# Substitutions in a minibinder against tubulin-specific chaperone A

The target is tubulin-specific chaperone A from Eurotiomycetidae, a fungal member of a protein family that assists β-tubulin folding. The binding site is a largely helical surface with an adjoining loop, rich in acidic side chains.

Target sequence: MAPRSQLEIATSAVQRLVKEEASYRREAEQQKERIKKLEAQDASTDENRDYMLKQERLALEETERIFPSLKQKIEESIAKLNGLLVEEGKKGAESNVEHINAAKEAIANARVAEREIA

Starting binder, 70 residues: NDPNSPESKARRRREIRAVFRDLMAALLKKNLPLMAEVEETGDPEVQAKVDAIRAIEKGLIAIHDALFAQ

Folding the sequences together gives this model.
């Protein structure tokens, strides 16, 4: 199996970060929904409701603390991938169009993920 | 992947929280109709079932607190 180029490796790294962002965003949305449901519960129906609400709020805090670091990692990965794209473009006719297109798509998806981090 | 990395620890914490949440939800789902039956009938046998489920919930909370102590 041929070794992967630096362009392919950097493309995969960006794609992995985008998947991570989507996973954490979905988890934060689910945590917020569960908090809303617990807040609506009558305390008399579940003696442990206050404990569960405290735990969900802590979990949401933990999830939300990830986003600033993740945004920085996404920005850095895009910068690295853009640099490798410039170098690949210098190859002219010897450049790999499929790898270039995959990298450009990965950057576009990462910009969307970055904007979704409020 | 380093099992002691901050990312691995965070994933394990999320997994434990998810299991605990599911267990607590299942116990509540079981206990809600029993609690309603006790309120209507006062049946001490049904009350004992409610109390047993509450004891299990308390034990789960103690385990969960112990797992998240730092």
């Amino acid at each position: 199996m041929a070794p992967r180029s630096q362009l392919e490796i950097a493309t995969s790294a960006v794609q992995r970060l985008v998947k991570e962002e989507a996973s954490y965003r979905r988890e934060a949305e689910q945590q917020k929904e569960r908090i809303k449901k617990l807040e609506a519960q009558d305390a008399s129906t579940d003696e442990n409701r206050d404990y569960m609400l405290k735990q969900e709020r802590l979990a949401l805090e933990e999830t939300e603390r990830i986003f600033p670091s993740l945004k920085q990692k996404i920005e850095e990965s895009i910068a690295k991938l853009n640099g490798l794209l410039v170098e690949e473009g210098k190859k002219g006719a010897e450049s790999n169009v499929e790898h270039i297109n995959a990298a450009k798509e990965a950057i576009a998806n990462a910009r969307v993920a970055e904007r979704e981090i409020a | 992947n380093d099992p002691n990395s901050p990312e691995s620890k965070a994933r394990r914490r999320r997994e434990i929280r998810a299991v605990f949440r599911d267990l607590m939800a299942a116990l509540l789902k079981k206990n809600l109709p029993l609690m309603a039956e006790v309120e209507e009938t006062g049946d001490p046998e049904v009350q004992a079932k409610v109390d047993a489920i509450r004891a299990i919930e308390k034990g789960l909370i103690a385990i969960h607190d112990a797992l998240f102590a730092q």

One end of the site is the target's loop D46, E47 and N48. From there a target helix presents Y51, M52, Q55, E56, A59, E62, I66 and K73, with the target's Y24, E27 and R34 alongside. The starting binder meets this surface through E7, R13, R14, R17, R21 and M24 on its first helix, and E57, I61, H64 and D65 on its second.

Structures and binding effects alike are computed predictions, however plausible, and none is measured. Each step makes substitutions in the best design so far and is judged against it.

Step 1. Problem: What does M24Q, in the binder's first helix, do to the starting design? Solution: Predicted affinity falls sharply. The methionine rests against the target's N48 and M52, whereas the glutamine variant cannot be placed reliably on the target. The two side chains are similar in length, so the likely trouble is a polar amide where a nonpolar group fits.

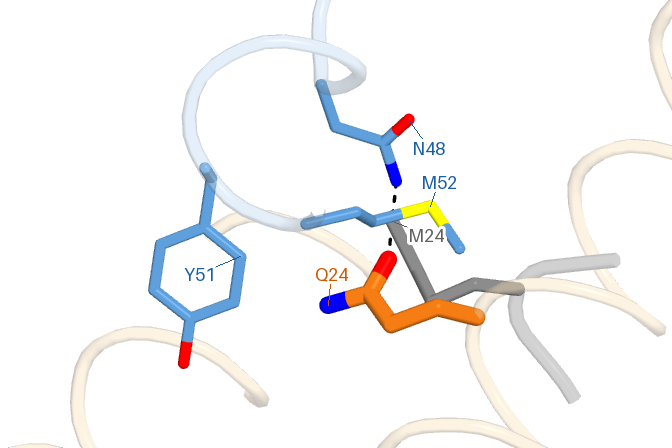
M24Q beside target N48, Y51 and M52, with the old side chain gray, the new one orange and target residues blue. Only one of the repeated predictions is pictured each time, with dashes for its possible hydrogen bonds; only those that persist from model to model count as bonds in the text.

Step 2. Problem: How does the binder fare with E39A/E40A, which removes acidic side chains from the first helix? Solution: It is predicted to bind far more weakly. Neither glutamate has a lasting contact with the target, yet the variant has no dependable binding arrangement. The contacts do not explain this result.

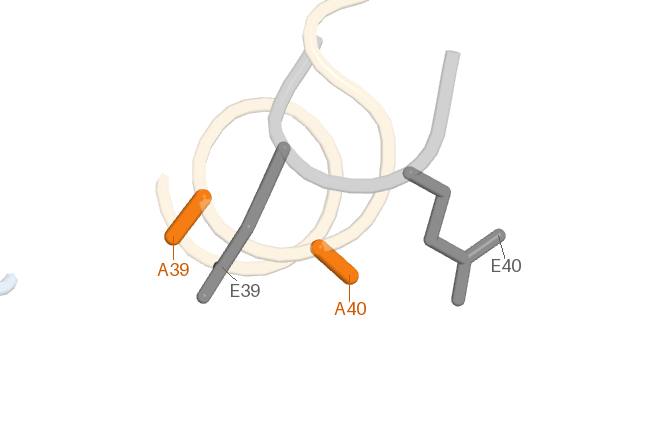
E39A/E40A, with no target residue near enough to be drawn.

Step 3. Problem: What follows from R54T in the second helix? Solution: It is expected to reduce affinity greatly. Binder R54 has no consistent partner on the target, and the variant's placement is uncertain, so contacts offer no explanation. One possibility is that β-branched threonine supports the helix less well than arginine.

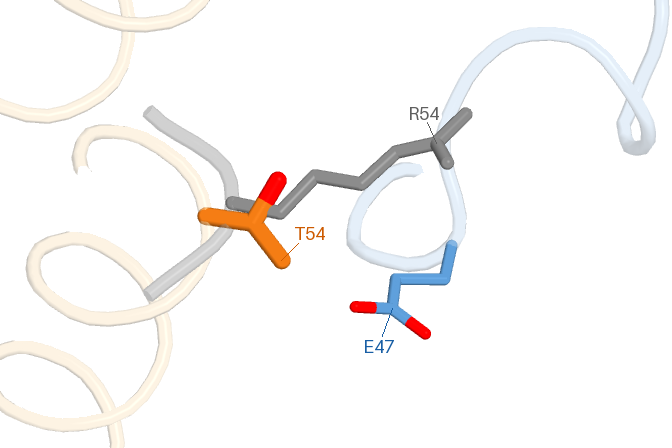
R54T near target E47.

Step 4. Problem: What is the effect of R14E/F20Y, both in the first helix? Solution: The pair is predicted to impair binding severely. Binder R14 lies against target E27 and binder F20 only grazes target Y51; afterwards, no reliable complex emerges. A glutamate near E27 could be repelled, but its effect cannot be separated from that of the added tyrosine hydroxyl.

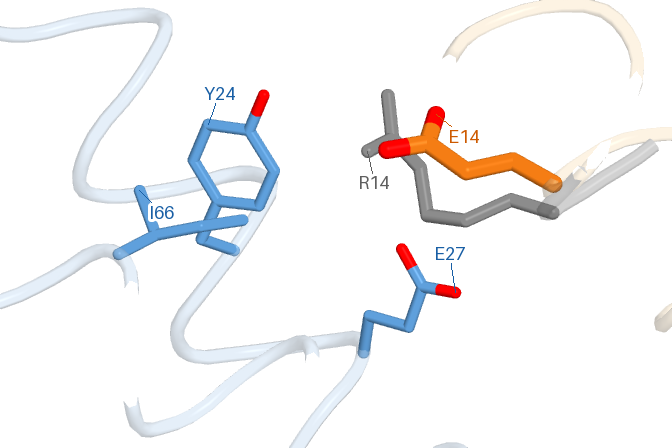
R14E, laid onto the earlier design's pose, with target Y24, E27 and I66.

Step 5. Problem: How does D65P, late in the second helix, affect binding? Solution: Predicted affinity drops steeply. The aspartate hydrogen-bonds to target Y51, and the proline variant has no well-defined position on the target. Proline cannot supply that side-chain bond and lacks the backbone NH a helix uses, so both contact and local fold may suffer.

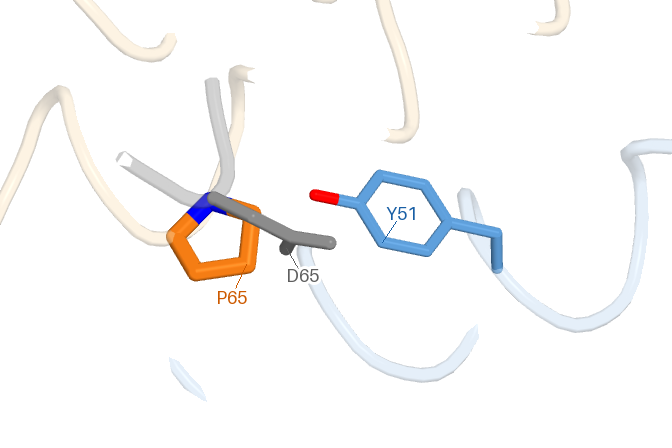
D65P, superimposed on the earlier design's pose, beside target Y51.

Step 6. Problem: What happens when R21F/E57W puts an aromatic residue on each helix? Solution: The variant is predicted to bind much more weakly. Binder R21 forms a salt bridge with target E56 and touches target R34 and M52, while binder E57 hydrogen-bonds to target N48. Each also sits near a like charge, target R34 and D46 respectively. The new geometry is uncertain, but lost polar bonds or added bulk may outweigh any relief from repulsion.

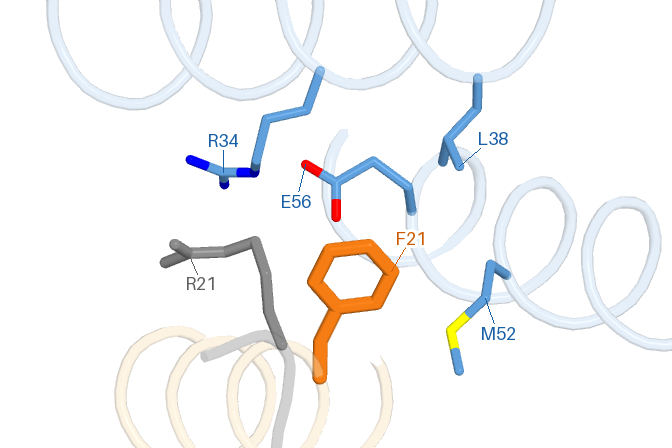
R21F among target R34, L38, M52 and E56.

Step 7. Problem: How does A10L/N31K, at widely separated points on the first helix, compare with the starting design? Solution: Predicted affinity rises greatly, and both substitutions are carried forward. Neither original residue engages the target steadily. Now L10 nestles against target Y24 and I66, and K31 forms a salt bridge with target D46. Binder K58 and I61 also gain contact with target E47. Nonpolar burial and charge pairing may both help, though this step cannot divide the credit.

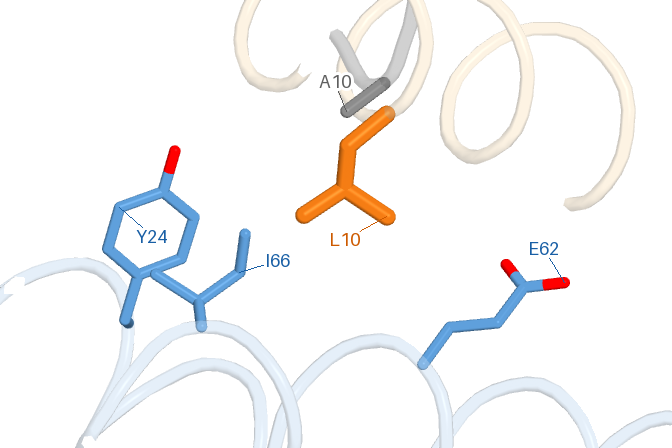
A10L with target Y24, E62 and I66.

Step 8. Problem: What does removing a side chain through M24G do to this new design? Solution: It is predicted to impair binding, so M24 stays. Glycine keeps the backbone hydrogen bond to target N48 but gives up packing against target N48 and M52. Binder F20 and R21 also lose their hold on M52, although binder L28 reaches target R49. Methionine seems to organize a small nonpolar cluster, and glycine may also loosen the helix.

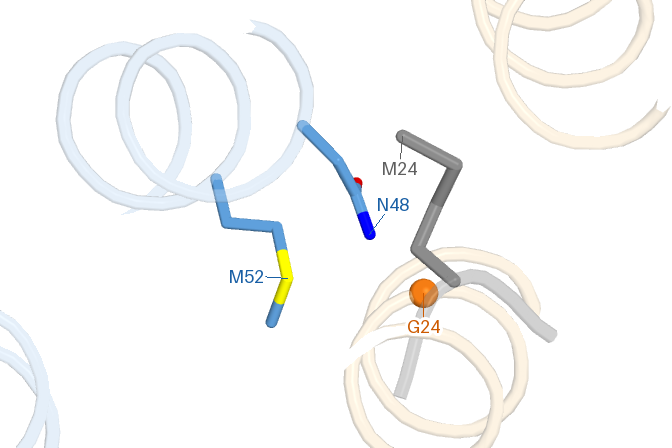
M24G beside target N48 and M52.

Step 9. Problem: What comes of R21D/E57Y, one substitution on each helix? Solution: A large loss of affinity is expected. The original residues bond to target E56 and N48 respectively, and the variant yields no trustworthy bound structure. Aspartate would face the acidic E56 with a like charge, a plausible penalty, but as in step 6 neither position is tested alone.

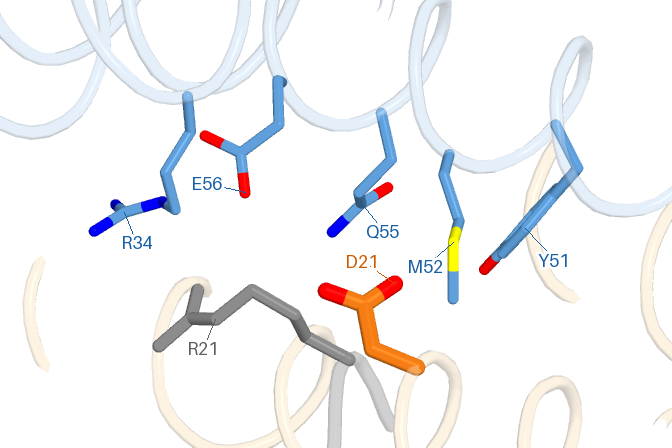
R21D with target R34, Y51, M52, Q55 and E56.

Step 10. Problem: How does the second helix's I61M affect binding? Solution: Predicted affinity is essentially unchanged, and I61 is retained. Both side chains lie against target E47 and Y51, with methionine adding a hydrogen bond to Y51 that involves the backbone. The position appears to accept nonpolar side chains of different shapes.

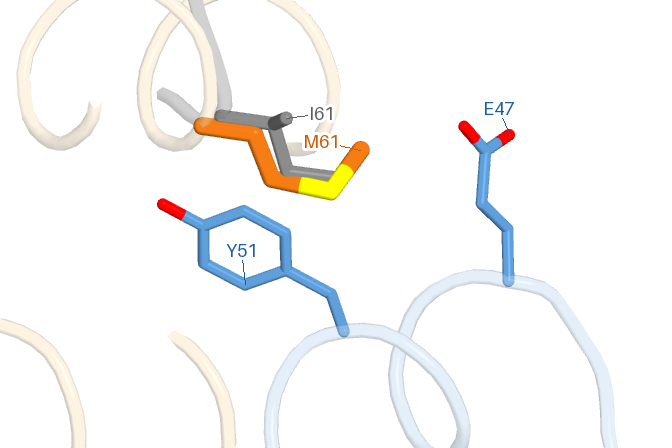
I61M next to target E47 and Y51.

Step 11. Problem: What results from M24L/K58R, which alters both helices? Solution: The variant is predicted to bind about as tightly and is not adopted. Leucine preserves methionine's contacts with target N48 and M52 and adds target Y51, while arginine preserves the salt bridge to target E47. Binder F20 and R21 lose some packing. Each substitution conserves the original chemistry, and the gains and losses may cancel.

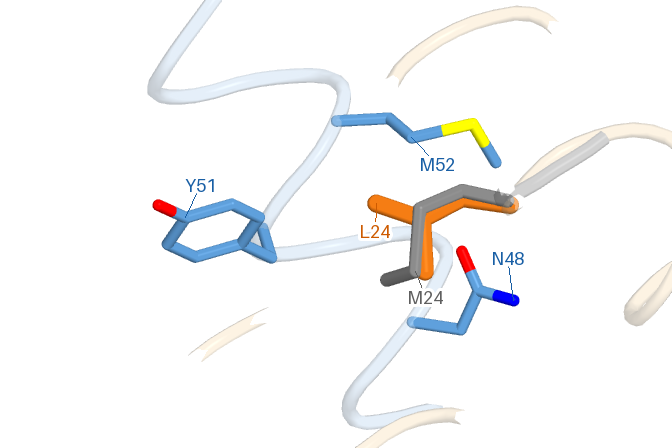
M24L with target N48, Y51 and M52.

Step 12. Problem: How does I61F/H64K, in the second helix, fare? Solution: Predicted binding stays about level, so neither substitution is kept. Phenylalanine still covers target Y51 but touches target N48 instead of E47. Histidine's hydrogen bond to Y51 gives way to one from lysine to target Q55, while binder R17 loses its bonds to Q55. With binder L28 and K31 gaining loop contacts, the interface seems to trade interactions evenly.

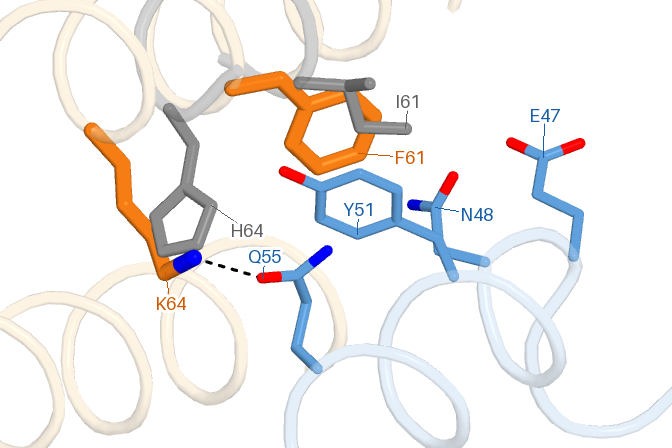
I61F/H64K beside target E47, N48, Y51 and Q55.

Step 13. Problem: What does L10K, early in the first helix, do? Solution: It is expected to reduce affinity, and L10 remains. Leucine sits against target Y24 and I66, whereas lysine finds no steady partner. The salt bridge from binder E7 to target K73 also disappears. This patch apparently prefers a nonpolar side chain despite its acidic surroundings, which suggests that leucine contributes to the gain in step 7.

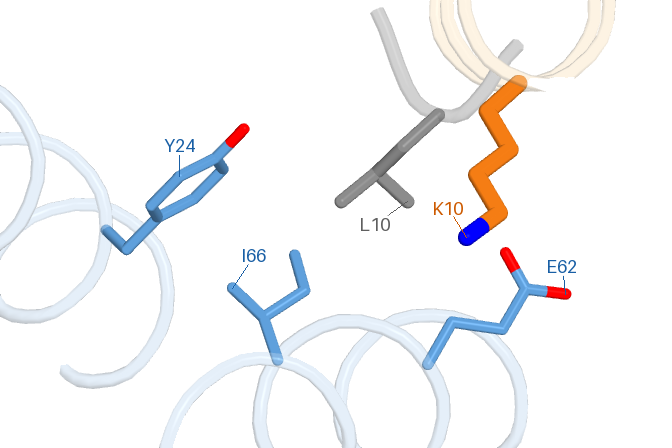
L10K near target Y24, E62 and I66.

Step 14. Problem: What is the outcome of F20I/L28S in the first helix? Solution: Predicted affinity falls, and the pair is dropped. In the best design so far, F20 lies against target Y51 and M52, contacts that isoleucine does not hold. Serine exchanges leucine's packing against target N48 for a hydrogen bond to target D46. Binder K31 and R54 gain salt bridges to target E47, but these seemingly fail to repay the lost packing. Either substitution could be responsible.

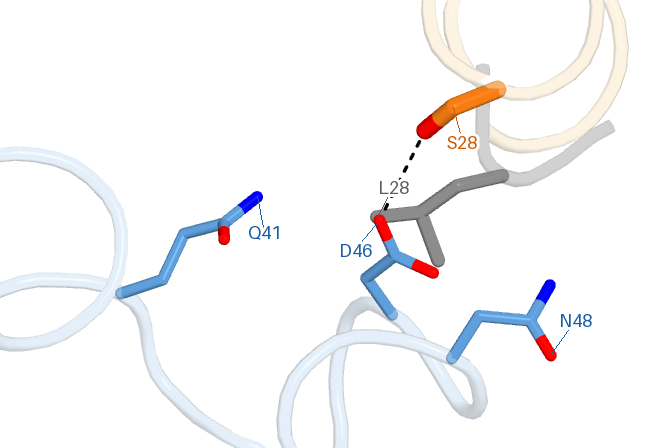
L28S with target Q41, D46 and N48.

Step 15. Problem: How does L10F/R17K, also in the first helix, compare? Solution: This variant is predicted to bind more weakly and is set aside. Phenylalanine merely brushes target Y24, where leucine engages both Y24 and I66. Binder R17 hydrogen-bonds to target Q55, rests on target A59 and pairs with target E62; lysine sustains none of this. Shape and reach probably matter beyond charge or hydrophobicity, although the two effects are not separated.

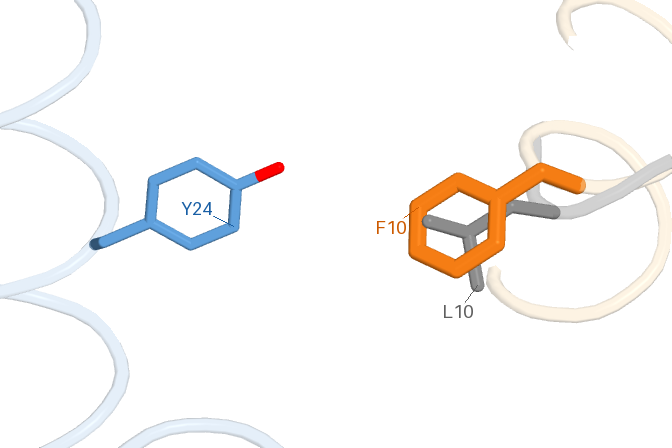
L10F beside target Y24, with the old binder laid onto the new pose.

Step 16. Problem: What happens with R14I in the first helix? Solution: It is predicted to improve binding and is carried forward. Arginine leans on target E27, whereas isoleucine settles among target Y24, E62, T63 and I66. Binder L10 exchanges target Y24 for R65, and binder R11 gains a salt bridge to target E20. A compact nonpolar side chain probably fills this patch better than a long charged one.

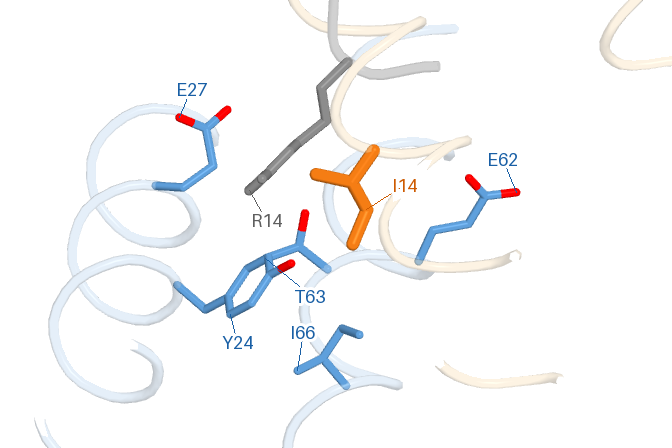
R14I among target Y24, E27, E62, T63 and I66.

The best design overall carries A10L/R14I/N31K and is predicted to bind far more tightly than the start, with a confidently modelled interface.

Final sequence: NDPNSPESKLRRRIEIRAVFRDLMAALLKKKLPLMAEVEETGDPEVQAKVDAIRAIEKGLIAIHDALFAQ

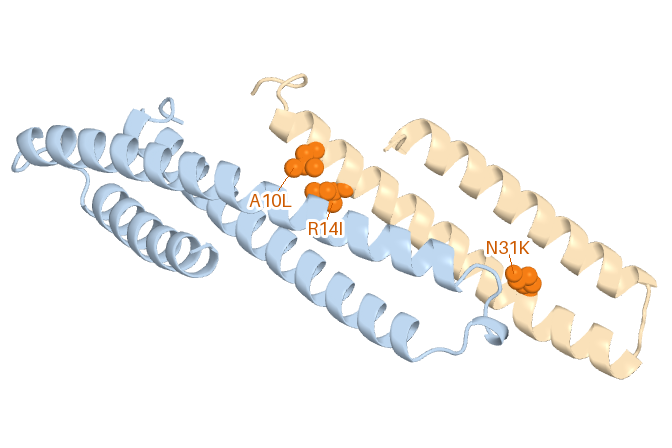
The final complex, with the target pale blue, the binder pale orange and side chains that differ from the start as orange spheres.

The predictions favor a binder that covers two nonpolar patches and pairs with the charges around them. Aliphatic side chains at binder positions 10 and 14 suit the area around target Y24 and I66. The target's Y51 and M52 favor binder F20, methionine or leucine at 24, and a nonpolar residue at 61, where several shapes are tolerated.

Around these patches, the favored design pairs binder R11 with target E20, R13 and R17 with target E62, R21 with target E27, and K31 and R54 with target E47. Binder E7 meets target K73, while hydrogen bonds join binder E57 to target N48 and binder H64 and D65 to target Y51.

In the binder, the predictions argue against lysine at 10, glutamine or glycine at 24, threonine at 54 and proline at 65. Paired substitutions also suggest caution with acidic residues at 14 or 21, aromatic residues at 57, and replacing R17, F20 or L28. They favor keeping the binder's E39 and E40 as well, even though neither steadily touches the target.